# Reshaping a nanobody's interface with YgiN

The target was the quinol monooxygenase YgiN from the Rhizobium/Agrobacterium group: MIEAIFAFRAKPGKEDQLREATLAIVEPTRSEEGCIQFVVLEDTDAPGTFFIRETWRDQAALDAHFAQPYLQELVEIHKQILAEPLKQHTLKVYA

The starting binder was a 126-residue nanobody: EVQLVESGGGLVQAGGSLRLFCAASGFTFSGYTMAWLRQAPGKRREWVADIFTPALKFYADSVKDRFTISRDNAKNTVSLQMNSLKPEDTAIYFCARSKEHSYGPDSDSEDFYDYWGQGTQVTVSS

Predicted complex (target, then binder):
Amino acid sequence: MIEAIFAFRAKPGKEDQLREATLAIVEPTRSEEGCIQFVVLEDTDAPGTFFIRETWRDQAALDAHFAQPYLQELVEIHKQILAEPLKQHTLKVYA
Amino acid sequence: EVQLVESGGGLVQAGGSLRLFCAASGFTFSGYTMAWLRQAPGKRREWVADIFTPALKFYADSVKDRFTISRDNAKNTVSLQMNSLKPEDTAIYFCARSKEHSYGPDSDSEDFYDYWGQGTQVTVSS
Repeated sequence: MIEAIFAFRAKPGKEDQLREATLAIVEPTRSEEGCIQFVVLEDTDAPGTFFIRETWRDQAALDAHFAQPYLQELVEIHKQILAEPLKQHTLKVYA
Repeated sequence: EVQLVESGGGLVQAGGSLRLFCAASGFTFSGYTMAWLRQAPGKRREWVADIFTPALKFYADSVKDRFTISRDNAKNTVSLQMNSLKPEDTAIYFCARSKEHSYGPDSDSEDFYDYWGQGTQVTVSS
């Protein structure tokens, strides 16, 4: 299993655009065969700062997610409206 | 220690093809953006292509549709297939690794990367 958190933040004035683009991929992502968990979170003290908690069956499932057309489109949006590079945390679960 | 070792450079006629390879060691390869940058004589090093996942690839406009970047996370390798080569592609080609486990708006900048190979020379003759 792959356990990950993706952390990213919108440029000033792009918070709503990023939120809408992020939420648009939730249903298609959860329908992917290898998706076990996909939860979008926003920092209540920092609007436009998001975290996605993800669990994938294996690396092949996560790689297939990044190959999806809707994810490819989202990444083009990320390159335009993120304040800084998106960060991936691949995690070991203890509890 | 982090090591990046390029190979596959050489002399080729205009219109020809070459495939570059980068062998990576000393770090957990998956999760880093890997890139090819190049430096022509008398010029600044310029970004050519980068890759975050096998499917998430980006290219400079000058090489789009001619070059293909690929990665093999099982073998810790990055490759650059270069087709329809032109004399202006003549440069030293460097393999590079991102500073962080990330992709984003600045991956076309030299400052996105903190480890480099020694480079491999590509010379395209007319």

Numbering runs sequentially along each chain, not by an antibody scheme. The binder's CDR2 loop lay against a helical surface of the target that included F66, A67, Q72, V75 and K79. Its CDR3 loop paired with target strand residues L86 and Q88 and reached the neighboring target loop at E84 and P85.

Every structure and binding effect here is a computed estimate, presumably reasonable but never measured. Each round changed the best design so far, called the incumbent.

## Round 1: Y103L + G104E + P105H

In CDR3, Y103 rested against target V75 and L86, hydrogen-bonded to target H78 and paired backbones with L86. The G104 backbone bonded to target K79, while P105 touched target K79 and E84. Relative to the incumbent, predicted affinity was sharply lowered.

No reliable binding pose emerged. Replacing an aromatic ring, a flexible glycine and a rigid proline together may have disrupted both packing and loop shape.

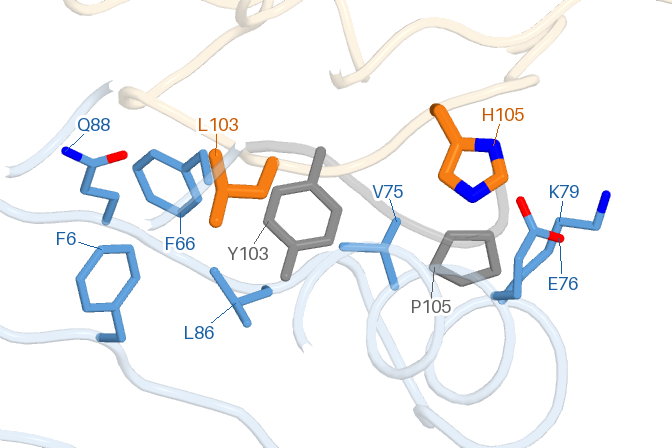
Y103L and P105H near target F66, V75, K79 and L86, with old side chains gray, new ones orange and target residues blue. The close-ups each come from a single predicted structure, whose polar contacts are dashed; only those that persist from model to model count as bonds in the text.

## Round 2: A55N + F58R

In CDR2, A55 touched target A67 and bonded through its backbone to target Q72, while F58 lay on target V75 and K79. The computed verdict was strongly destabilizing for binding.

The variant could not be placed with confidence. Arginine may have been repelled by target K79, or asparagine may have crowded the alanine's space.

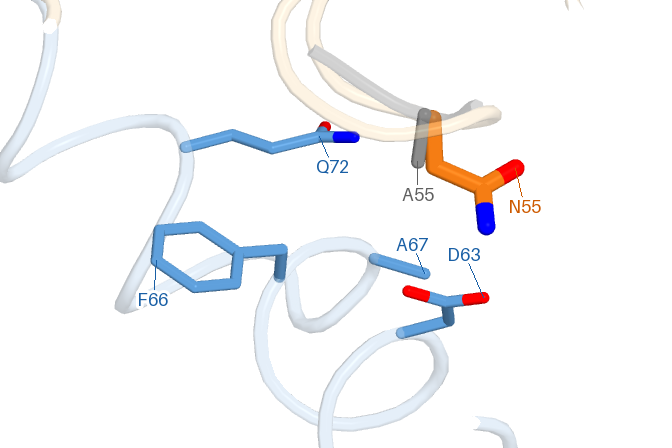
A55N beside target D63, F66, A67 and Q72.

## Round 3: T53N + H101N

T53 in CDR2 contacted target F66, and H101 in CDR3 paired backbones with target Q88. In the prediction, these changes seemed to help binding, and both were carried forward.

Each asparagine kept its predecessor's contact, and N101 also packed against target Q88, although G104 lost its bond to target K79 and P105 its packing there. A compact polar side chain may fit better beside the strand, but neither change was tested alone.

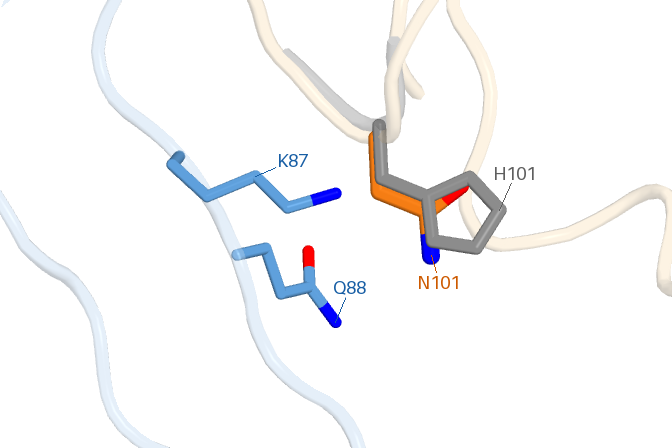
H101N beside target K87 and Q88.

## Round 4: S30E + N101F

S30 in CDR1 had no lasting target contact, whereas N101 paired with and leaned on target Q88. When these changes went into the binder, predicted affinity fell, so the incumbent stayed.

E30 found no partner either. F101 kept the backbone bond but lost the packing on target Q88, while P105 returned to target K79. A bulky ring probably suited the strand less well than asparagine.

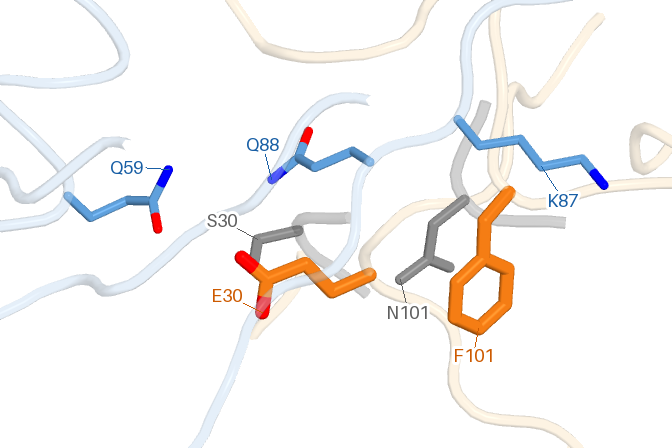
N101F and S30E with target Q59, K87 and Q88.

## Round 5: F52V + L56I + S102G

In CDR2, F52 touched target Q88, and L56 lay against target F66 and V75. S102 in CDR3 only grazed target P85, L86 and K87. Once changed, the nanobody became a weaker binder in the model.

V52 lost steady contact, I56 kept both hydrophobic partners, and G102 brushed target L86 and Q88. Valine was probably too short to replace the ring, and glycine may also have loosened CDR3.

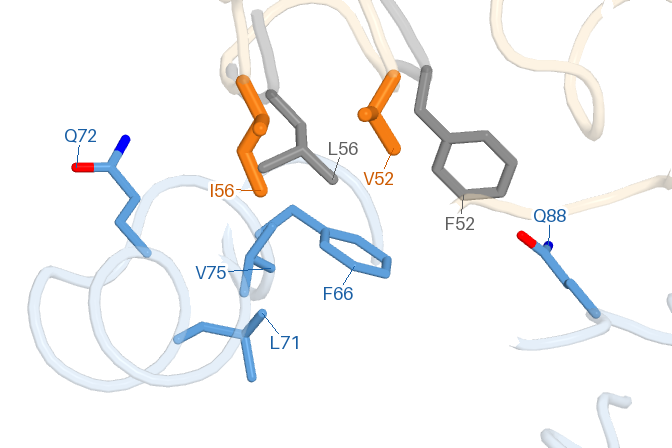
L56I and F52V with target F66, V75 and Q88.

## Round 6: Y103R + S107R

Y103 contacted target V75, H78 and L86, while its CDR3 neighbor S107 no longer had a steady partner. Compared with the incumbent, the double arginine variant had much lower predicted affinity.

Its position on the target was uncertain. Arginine at 103 would put a charge among largely hydrophobic neighbors, a plausible penalty, and either arginine might repel target K79.

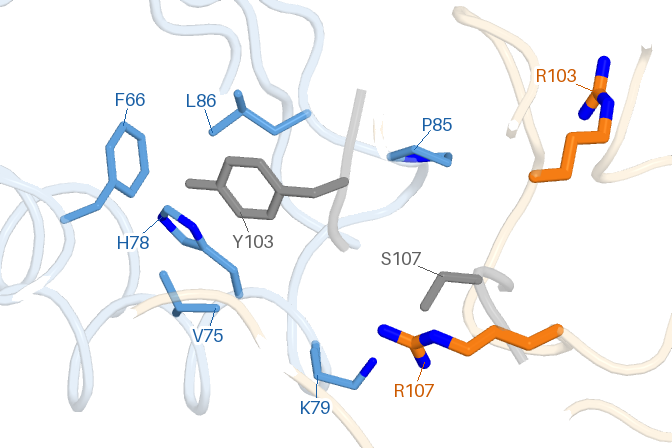
Y103R and S107R, laid onto the earlier design's pose, near target V75, H78, K79 and L86.

## Round 7: P54S + G104D

P54 in CDR2 rested on target D63, and G104 lightly touched target K79. The model judged this pair severely destabilizing for binding.

No dependable complex was predicted. Glycine allows backbone angles that other residues resist, so losing it may have distorted CDR3, as suspected in round 1. The serine's share remained unknown.

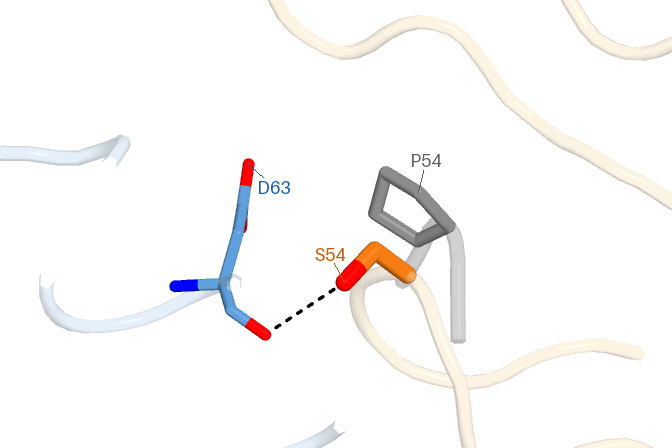
P54S beside target D63.

## Round 8: G31S + D106Y

G31 in CDR1 made no steady contact, and D106 in CDR3 skimmed target P85. The changes appeared to help predicted binding, and both entered the incumbent.

S31 remained without a partner, while Y106 brushed target K11, A83, E84 and P85. Such light contacts did not explain the gain by themselves. Removing a negative charge near target E84 may have contributed.

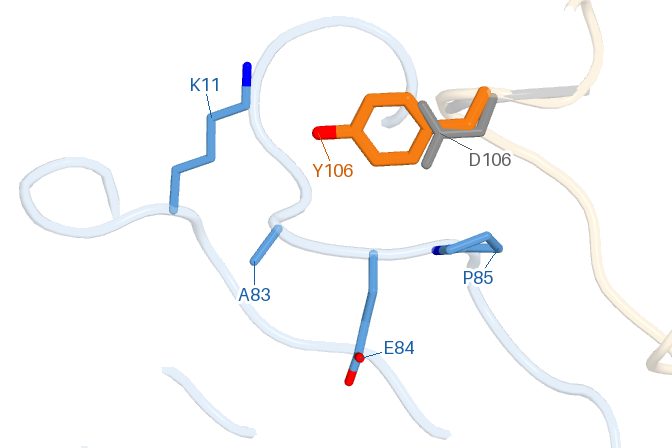
D106Y near target K11, A83, E84 and P85.

## Round 9: L56G + Y106F

L56 covered target F66 and V75, while Y106 lay loosely along the target loop. With these changes in place, modelled affinity fell steeply.

G56 lost contact, F106 settled on target P85, and N101 lost a side-chain hydrogen bond that it had by then formed with the backbone of target Q88. Uncovering the hydrophobic patch beneath leucine was the likeliest cause, although the missing tyrosine hydroxyl could also have mattered.

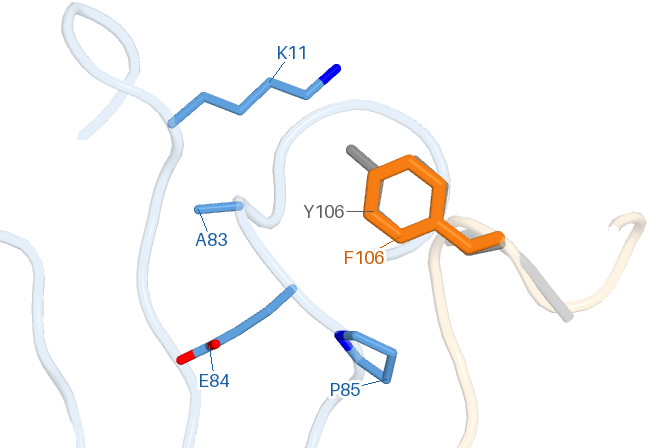
Y106F near target K11, A83, E84 and P85.

## Round 10: F52Y + P54E + F58N

Within CDR2, F52 contacted target F66 and Q88, P54 target D63, and F58 target V75 and K79. Once these changes were introduced, the nanobody became a tighter predicted binder, and all three were kept.

Hydrogen bonds replaced packing, from Y52 to target Q88 and from N58 to target K79, while E54 had no steady partner. CDR3 adjusted too: Y103 exchanged target V75 and H78 for target F6, and P105 exchanged target E84 for H78 and K79. Matching polar target side chains with polar partners plausibly helped, but the credit belonged to the set.

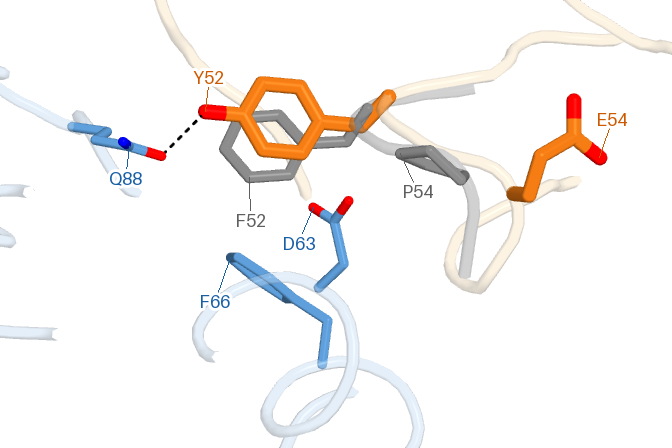
F52Y and P54E with target D63, F66 and Q88.

## Round 11: N58D + N101Q

N58 hydrogen-bonded to target K79. N101 held target Q88 through backbone pairing, packing and a bond from its side chain to the Q88 backbone. Against the incumbent, expected affinity was greatly lowered.

D58 formed a salt bridge with target K79, but Q101 kept only the backbone pairing. Glutamine's extra methylene probably carried its amide out of position, and the salt bridge evidently did not rescue the variant.

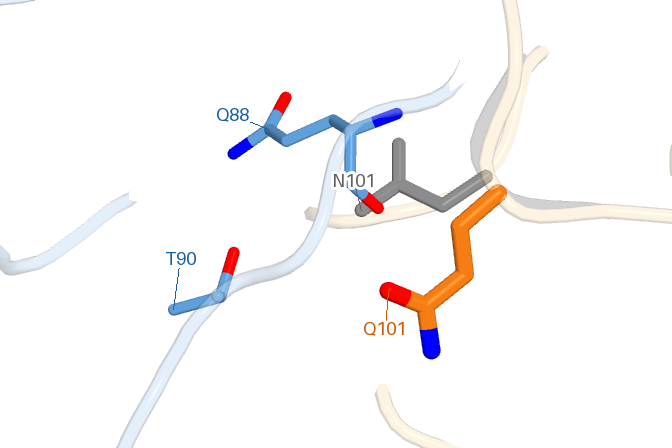
N101Q beside target Q88 and T90.

## Round 12: Y52E + N101R

Y52 and N101 both hydrogen-bonded to target Q88, from different loops. The predicted verdict on replacing them was heavily destabilizing for binding.

Without a trustworthy pose, no new contacts could be assigned. Two long, charged side chains may have undone the fit around target Q88.

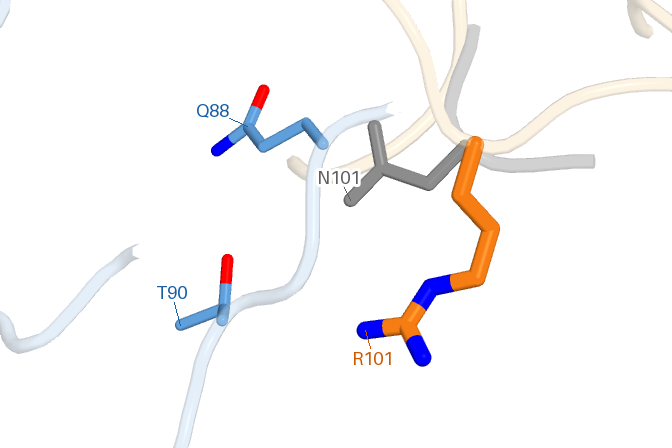
N101R beside target Q88 and T90.

## Round 13: N101M + S102T

N101 gripped target Q88, while S102 made only glancing contact with target P85, L86 and K87. This pair seemed to hurt modelled binding badly.

M101 kept the pairing and packing but lacked the side-chain hydrogen bond. T102 gained packing on target P85 and a bond to the backbone of target L86. Meanwhile, Y106 lost contacts it had acquired in the incumbent, a bond to the backbone of target L82 and packing on target A83. The losses apparently outweighed the gains.

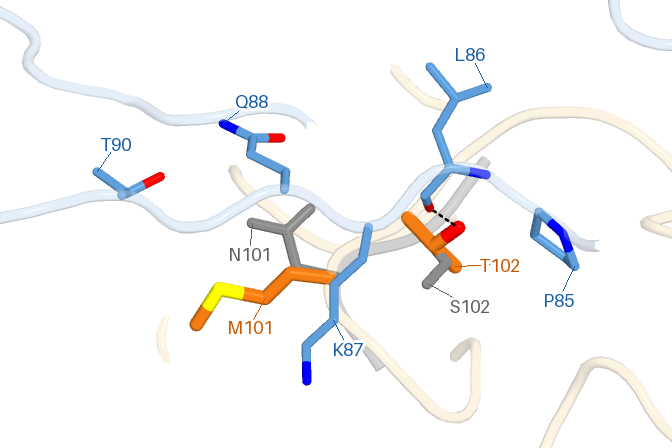
N101M and S102T along target P85, L86, K87 and Q88.

## Round 14: N101I + S102T + G104D

N101 was bonded to target Q88, and S102 and G104 both grazed target L86. When all three were replaced, computed affinity dropped sharply.

The model found no convincing pose. Adjacent beta-branched residues and the loss of glycine may have strained CDR3, and isoleucine could not supply asparagine's side-chain bond.

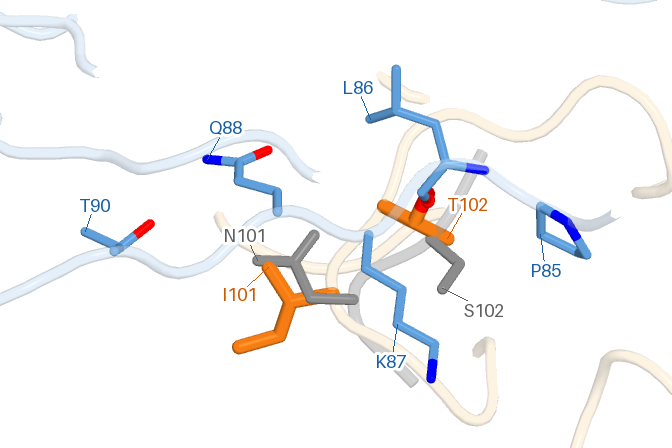
N101I and S102T along target P85, L86, K87 and Q88.

## Round 15: A55M + N101E

A55 nestled against target F66 and A67, with its backbone bonded to target Q72, and N101 engaged target Q88. With both changes introduced, the design became a far weaker predicted binder.

Its placement was unresolved. Methionine may have been too large for position 55, and glutamate normally cannot donate a side-chain hydrogen bond as asparagine can.

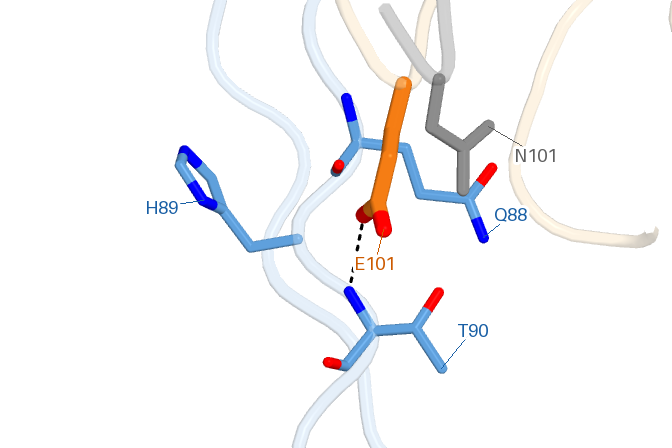
N101E near target Q88, H89 and T90.

## Round 16: N101R + Y106G + F112Y

N101 held target Q88. Y106 bonded to the backbone of target L82 and covered target A83, E84 and P85, the last of which also met F112 of CDR3. Relative to the incumbent, predicted affinity was much reduced.

R101 kept pairing and packing without the side-chain bond, G106 lost contact, and Y112 stayed on target P85. Y103 traded target F6 for a bond to target H78, and P105 lost its packing on H78 and P85. Weakening the hold on both strand and loop probably accounted for the drop.

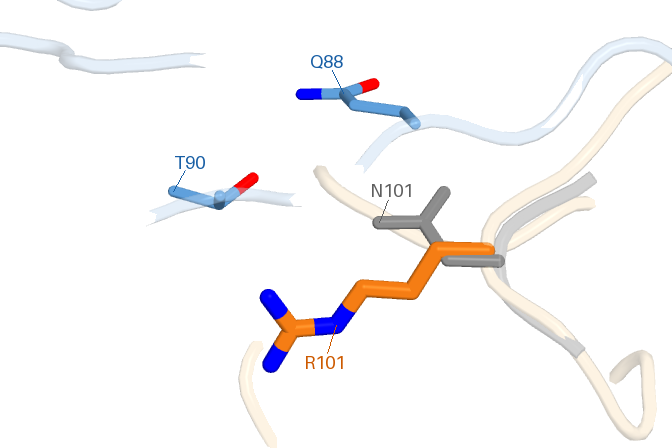
N101R near target Q88 and T90.

## The resulting design and what the target favors

The best design came from round 10, carried G31S + F52Y + T53N + P54E + F58N + H101N + D106Y, and was predicted to bind far better than the start: EVQLVESGGGLVQAGGSLRLFCAASGFTFSSYTMAWLRQAPGKRREWVADIYNEALKNYADSVKDRFTISRDNAKNTVSLQMNSLKPEDTAIYFCARSKENSYGPYSDSEDFYDYWGQGTQVTVSS

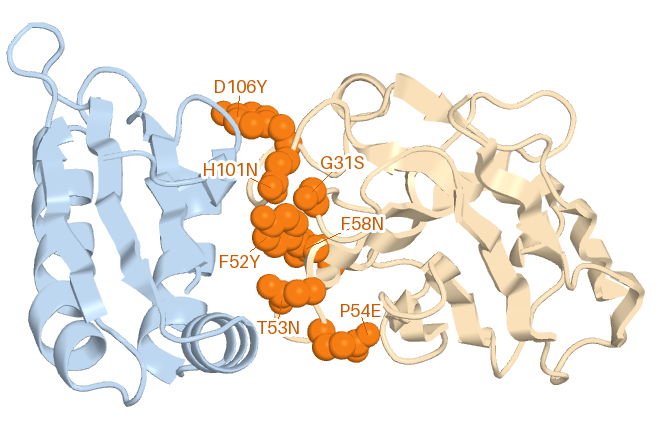
The whole final complex, with the target pale blue, the binder pale orange and side chains that differ from the start as orange spheres.

Along the target's strand, the predictions favored backbone pairing from binder positions 101 and 103. Asparagine suited 101, where its short amide could also reach the backbone of target Q88. Tyrosine suited 103, among target F6, F66 and L86. Binder E100 supplied a salt bridge to target K87, while the rings of binder P105, Y106 and F112 gathered around target P85.

In CDR2, they favored a small alanine at 55, a hydrophobic side chain at 56 over target F66 and V75, and neutral hydrogen-bonding partners for target Q88 and K79, namely tyrosine at 52 and asparagine at 58.

They disfavored variants that replaced binder N101, Y103 or G104, enlarged 55, put a charge at 58, or cut 56 or 106 back to glycine. Because changes always came in groups, each of these preferences remains an inference.